The target is Immunity protein 50 from Actinomycetes.

Target sequence: MTKNYPEFPDLTDVYLEDSYVLGISETPGTVVFSLDLVLTPGHPRYQTPPPDEQYCYAKAELVFAEVTGVRWPRRSDLTFTDATGEVDLGNIDTMVYRNDHYELTGDWGEVHIYTTQPPRLTFG

Starting minibinder sequence: NPLTEQEQAILRQLEKAVERVEELPDIIRLFRKLIRARAQGDKRAQRHVLARVRDPEVRALFEEYLR

In silico complex, binder last:
């Protein structure tokens, strides 16, 4: 069974490919991506973007719970600092669920996250 | 969509500026992101692309495009 990320209820009205990863943390049973997350107009938190930006961004955490295993086929420690001094690790270029794990990729690498729980977003 | 004359000229200069041929695909990918960000008037995306460019000569070419 393969699911693309918009098939998950919490991720239906977001656009991960142009969202910025601000951090990735692992604790026992949990993986968290700290994001500056692109919201699409259907999202309850959506607000019209500023005139010089295409997207509505919101600070959020993408949380994977009840994690039984994490594998990193590749990982990069590179960070990027823009002209305003803001730092990010890159985007989430892909995210799919395959049978028993999530596969996510970006400039930060590729991670396989083993869980049966759907991903959850928390804002703030 | 086909590249404009300006975009083609900058691509040729990027090919000359990049010393390692294995880096060229990533530089071209970044330039295509920059083209999209300019077309959308998205200043944040433009800054994000520029932040990924480490080579000063490549950065100068990207900045020339944005003028």
């Amino acid at each position: 069974m393969t699911k693309n990320y918009p098939e998950f209820p919490d991720l239906t009205d977001v656009y991960l490919e142009d969202s910025y990863v601000l951090g990735i943390s692992e604790t026992p049973g949990t993986v968290v991506f700290s994001l500056d997350l692109v919201l699409t107009p259907g999202h309850p938190r959506y607000q019209t973007p500023p005139p010089d930006e295409q997207y509505c961004y919101a600070k959020a955490e993408l949380v994977f719970a009840e994690v039984t295993g994490v594998r990193w086929p590749r990982r990069s420690d590179l960070t990027f600092t823009d002209a305003t001094g803001e730092v990010d690790l890159g985007n989430i270029d892909t995210m799919v669920y395959r049978n028993d794990h999530y596969e996510l990729t970006g400039d930060w690498g590729e991670v396989h996250i083993y869980t049966t729980q759907p991903p959850r977003l928390t804002f703030g | 969509n086909p590249l404009t004359e300006q975009e083609q000229a900058i691509l040729r200069q990027l090919e000359k500026a990049v010393e390692r041929v294995e880096e060229l695909p990533d530089i071209i990918r970044l330039f295509r992101k920059l083209i999209r960000a300019r077309a959308q008037g998205d200043k944040r995306a433009q800054r994000h692309v520029l932040a990924r460019v480490r080579d000063p000569e490549v950065r100068a070419l990207f900045e020339e495009y944005l003028r």

All structures and changes in binding described here are computed predictions, not measurements.

## Step 1: R52V

R52V ranks far worse than the starting design, which remains the running best. In binder helix 3, R52 lies against target F80 and forms salt bridges with target D88 and D107. The variant cannot be placed reliably, probably because a short, neutral valine cannot replace those charge pairs.

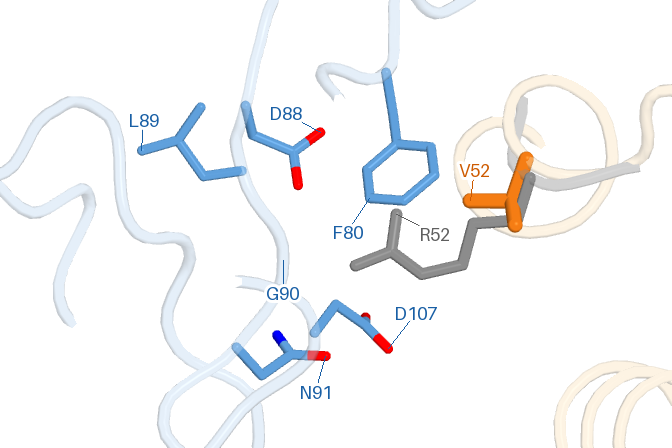
R52V laid onto the earlier pose, with the old side chain gray, the new one orange and target residues, including F80, D88 and D107, blue. These views use one predicted model apiece and draw its polar contacts as dashes; the discussion ignores those that don't recur across predictions.

## Step 2: A45L

A45L is predicted to be strongly deleterious and is dropped. Binder A45, in helix 3, only grazes target Y20. Leucine could in principle cover more of that ring, but no dependable complex emerges, suggesting that there is too little room for it.

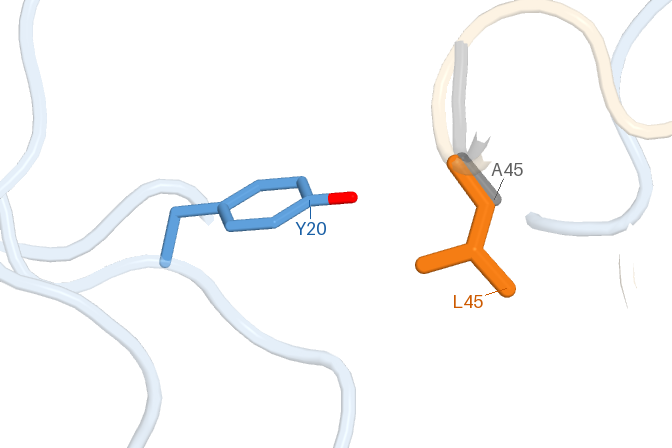
A45L superimposed on the earlier pose, beside target Y20.

## Step 3: A51E

With A51E, predicted affinity decreases sharply, and alanine is retained. This helix 3 residue rests against target D82. Glutamate would bring bulk and negative charge next to that carboxylate, which may explain why the variant has no well-defined placement.

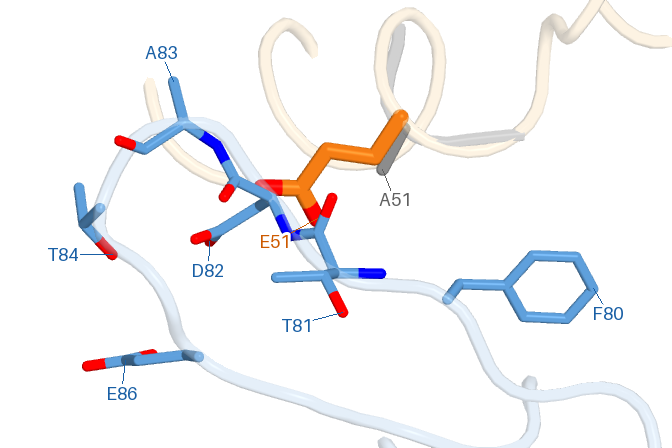
A51E laid onto the earlier pose, near target F80, D82, T84 and E86.

## Step 4: D42Y+R52L

D42Y+R52L gives a far poorer predicted binder and is discarded. Binder loop residue D42 contacts target E53 and Q54 and hydrogen-bonds to the Q54 backbone. Tyrosine is unlikely to reproduce that geometry, and leucine cannot form the salt bridges of binder R52. The binding mode becomes uncertain, and the effects of the two substitutions cannot be separated.

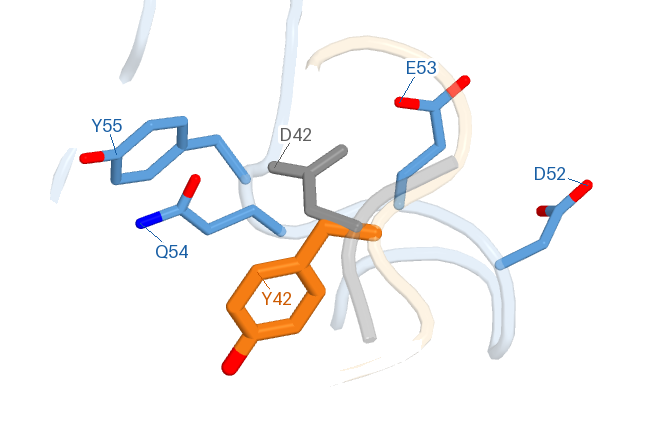
D42Y with target D52, E53, Q54 and Y55.

## Step 5: R29P

R29P is predicted to be neutral and is not carried forward. Neither residue at this helix 2 position makes a persistent target contact, although binder R36 gains a salt bridge with target D18 in the variant. Proline usually destabilizes helices, but no penalty is evident here.

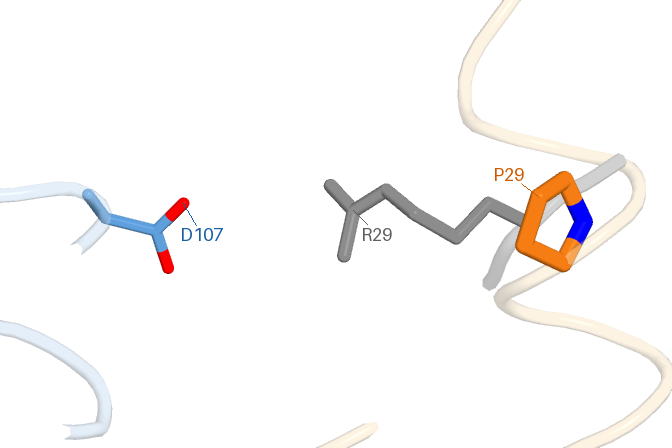
R29P with target D107.

## Step 6: Q40H

Q40H ranks about level with the running best, so glutamine stays. In helix 2, both side chains lie against target Q54, suggesting that either polar residue can supply this contact. The salt bridge from binder R36 to target D18 appears again, without a net gain.

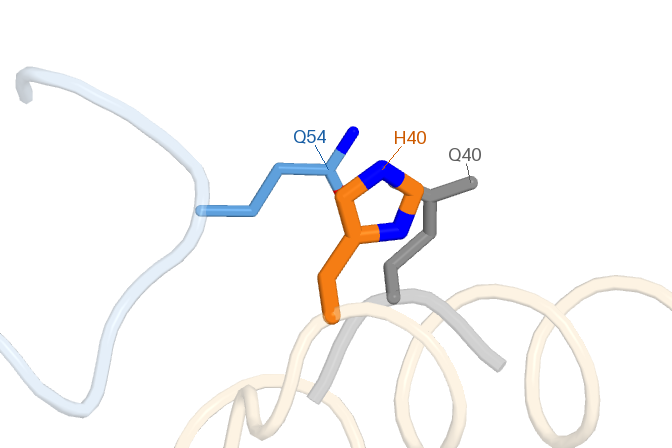
Q40H beside target Q54.

## Step 7: D42S+K43A

Predicted affinity decreases greatly with D42S+K43A, and neither substitution is kept. Binder D42 engages target E53 and Q54, while binder K43, at the start of helix 3, contacts target D52 and shares a backbone hydrogen bond with it. The variant lacks a trustworthy docked position. Shortening both side chains may loosen the hold on this target loop, but their individual contributions are unresolved.

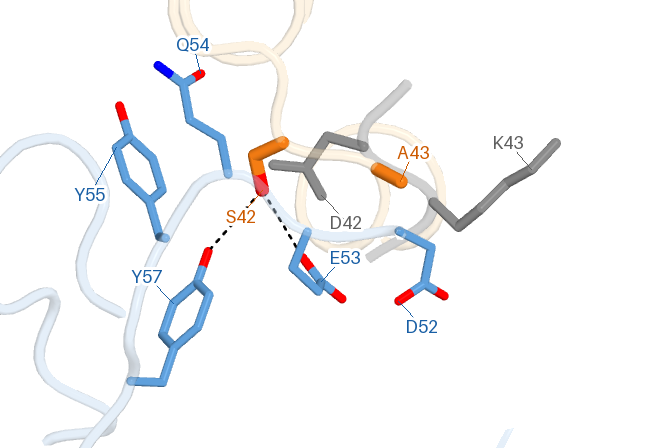
D42S+K43A with target D52, E53, Q54, Y55 and Y57.

## Step 8: D42H

D42H ranks far worse and is rejected. Changing this binder loop residue alone is enough to leave the complex poorly defined. Although the neighboring target residues are acidic, aspartate appears to suit the site, perhaps because its compact carboxylate accepts a hydrogen bond from the target Q54 backbone in a geometry that histidine cannot match.

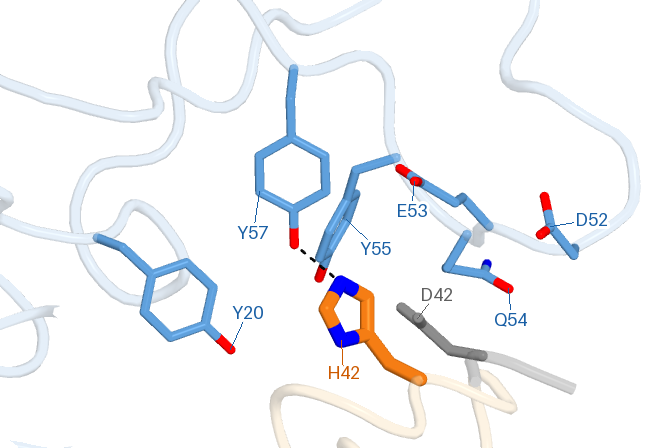
D42H near target Y20, D52, E53, Q54 and Y57.

## Step 9: R44K

R44K is predicted to be beneficial, and the variant becomes the running best. Like arginine, lysine at this helix 3 position sits against target Y20, E53 and Y57 and forms a salt bridge with target D36. The unchanged contacts do not explain the gain, though the smaller charged tip of lysine may fit more easily beside the tyrosines.

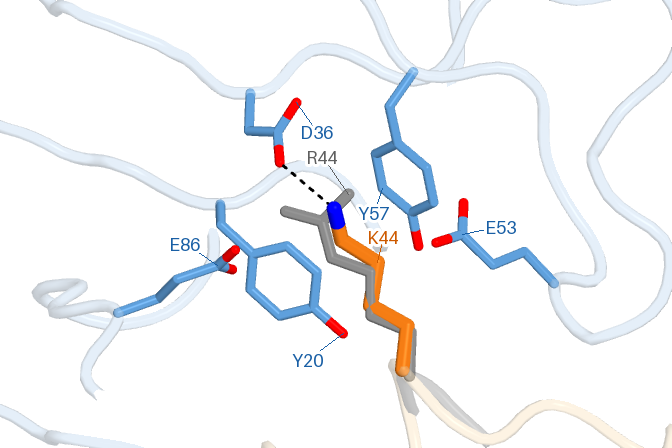
R44K among target Y20, D36, E53 and Y57.

## Step 10: K43H

K43H yields a poorer predicted binder than the running best and is not kept. Histidine preserves the contact and backbone hydrogen bond with target D52, and binder R36 gains a salt bridge with target D18. Nothing in these contacts accounts for the decline; the ring may be less well suited to the start of helix 3.

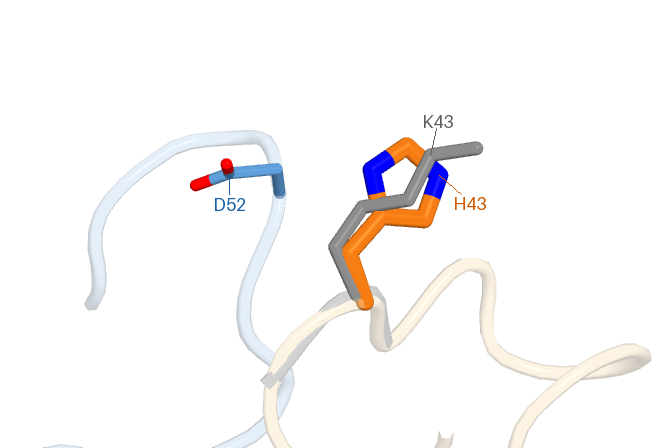
K43H beside target D52.

## Step 11: K44W

For K44W, the predicted effect is strongly deleterious, so lysine remains. Tryptophan might seem a reasonable partner for target Y20 and Y57, but it is much bulkier and cannot form the salt bridge with target D36. Either factor could explain why no reliable complex is obtained.

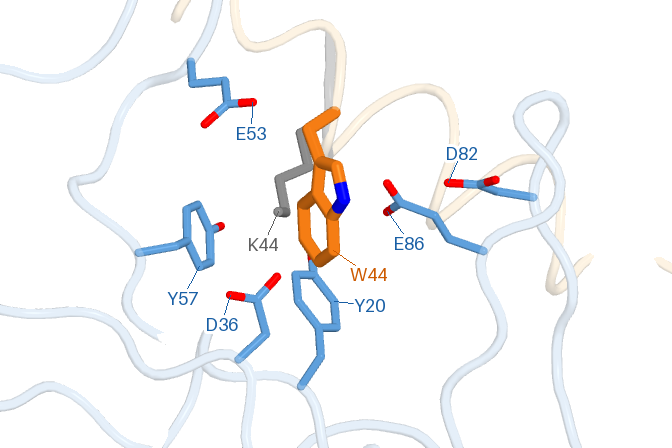
K44W laid onto the earlier pose, among target Y20, D36, E53 and Y57.

## Step 12: R36A+G41R

R36A+G41R ranks better, and both substitutions join R44K in the running best. Binder position 36, in helix 2, has no lasting target contact before or after. Binder loop position 41 only brushes target P51, D52 and E53, whether as glycine or arginine. A positive charge near this acidic loop may add longer-range attraction, but the contacts show no clear cause, and neither substitution can be credited alone.

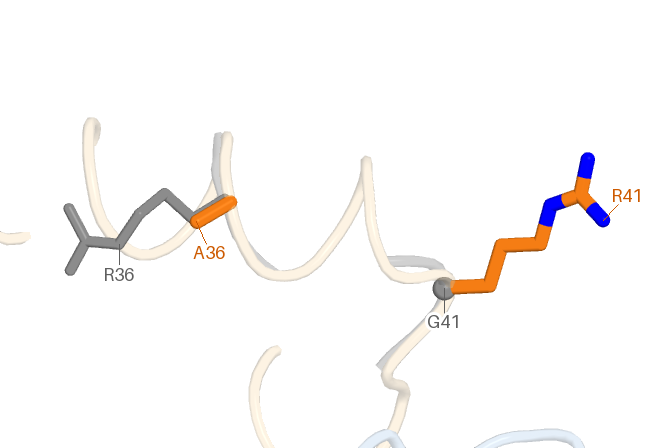
R36A+G41R, with no target residue close enough to be drawn.

## Step 13: H48K

Predicted affinity increases with H48K, which is added to the running best. In helix 3, histidine lies against target Y20 and hydrogen-bonds to target D88. Lysine keeps the Y20 contact, also meets target D82, and forms salt bridges with target D82, E86 and D88. A flexible, fully charged side chain probably complements this acidic cluster better than a mostly neutral ring.

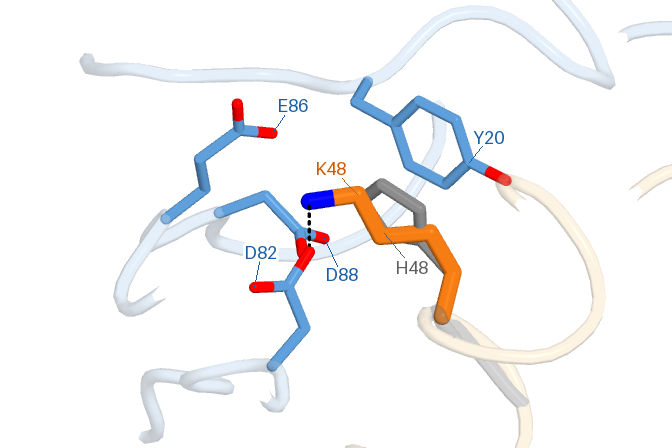
H48K with target Y20, D82, E86 and D88.

## Step 14: K44A

K44A produces a far poorer predicted binder and is discarded. Alanine is too short to reproduce the contacts of lysine with target Y20, E53 and Y57, and it has no charge to offer target D36. The variant's placement is uncertain. That both small and large neutral residues fare badly suggests a need for positive charge on a long side chain.

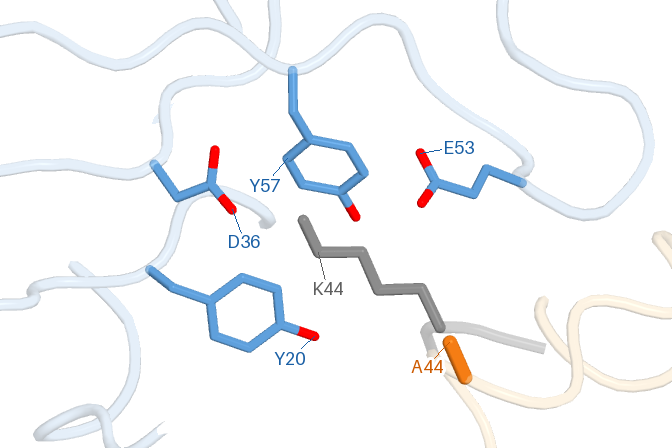
K44A with target Y20, D36, E53 and Y57.

## Step 15: K43Q

K43Q leaves predicted affinity essentially unchanged, and the running best keeps lysine. Glutamine maintains the contact with target D52 and the hydrogen bond between the backbones. Positive charge thus seems dispensable here, and the earlier histidine penalty more likely reflects shape or helix preference.

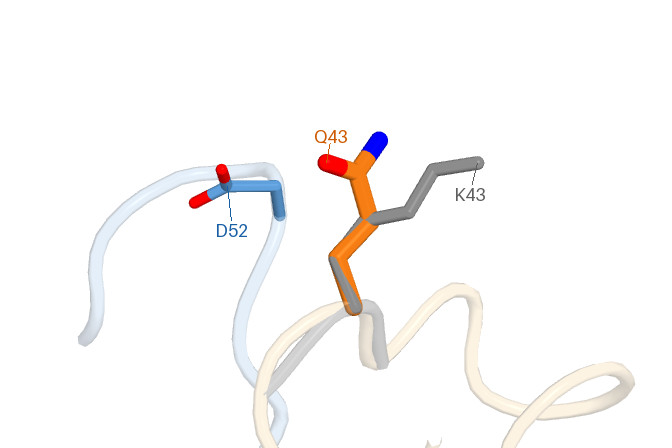
K43Q beside target D52.

## Step 16: A51E

A51E, now applied to the updated running best, again ranks far worse and is dropped. Binder A51 still rests on target D82, and the glutamate variant again has no convincing bound arrangement. The intervening substitutions apparently do not relieve the likely repulsion or crowding.

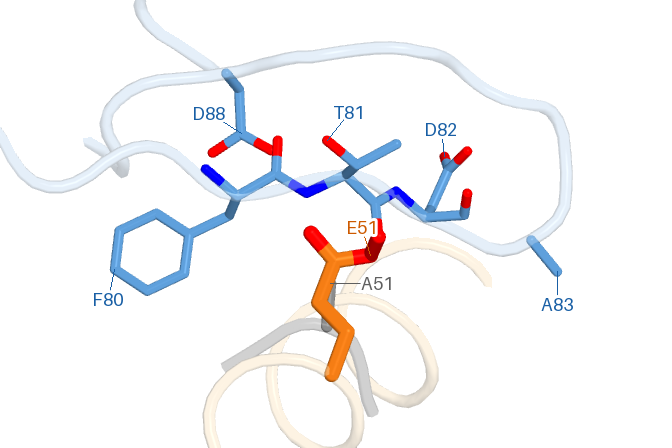
A51E near target F80, T81, D82 and D88.

## Step 17: K48R

K48R is predicted to be deleterious, and lysine is retained. Arginine keeps the contact with target Y20 and the salt bridges with target E86 and D88, while also lying against D88 and hydrogen-bonding to the E86 backbone. However, it no longer touches or pairs with target D82, a loss that may outweigh the additions.

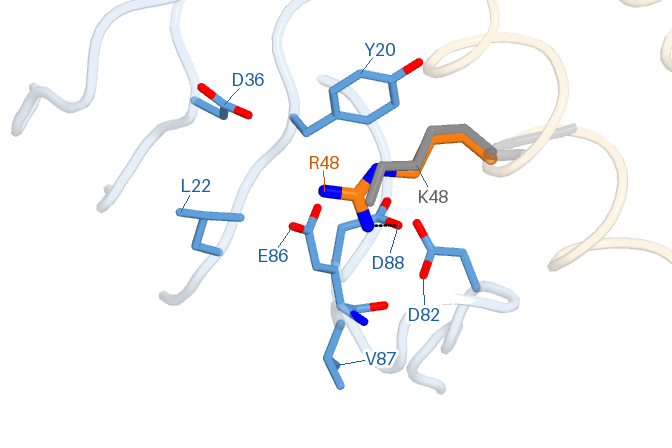
K48R with target Y20, D82, E86 and D88.

## Final design and target preferences

The overall best design carries R36A+G41R+R44K+H48K. It ranks far better than the starting design, and its interface is predicted with confidence.

Final sequence: NPLTEQEQAILRQLEKAVERVEELPDIIRLFRKLIAARAQRDKKAQRKVLARVRDPEVRALFEEYLR

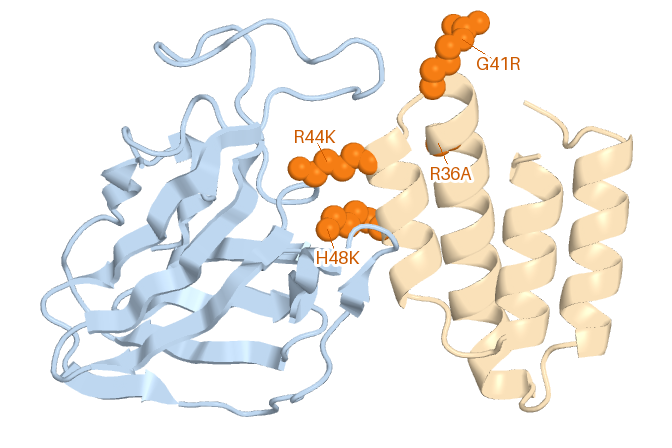
The final complex, with the target pale blue, the binder pale orange and the side chains that differ from the start as orange spheres.

The predictions favor a helix that presents positive side chains to the acidic and aromatic residues of the target's strands. Lysine is preferred over arginine at binder position 44, facing target Y20, D36 and Y57, and at position 48, facing target D82, E86 and D88. Arginine is favored at binder position 52, where it contacts target F80 and pairs with D88, although its initial salt bridge with target D107 is absent from the final model. Binder R47 also pairs with target D82 but is never varied.

Along the target loop from P51 to Q54, the predictions favor keeping binder D42 and its hydrogen bond to the target backbone. Binder position 40 accepts glutamine or histidine, while position 43 accepts lysine or glutamine but fares worse with histidine. Binder A36 and R41 are supported only as a pair.

Small side chains appear to suit binder positions 45 and 51, both alanine in the final design. The predictions argue against bulk at position 45, an acid at position 51, and replacing the positive charge at position 44 or 52 with a hydrophobic side chain.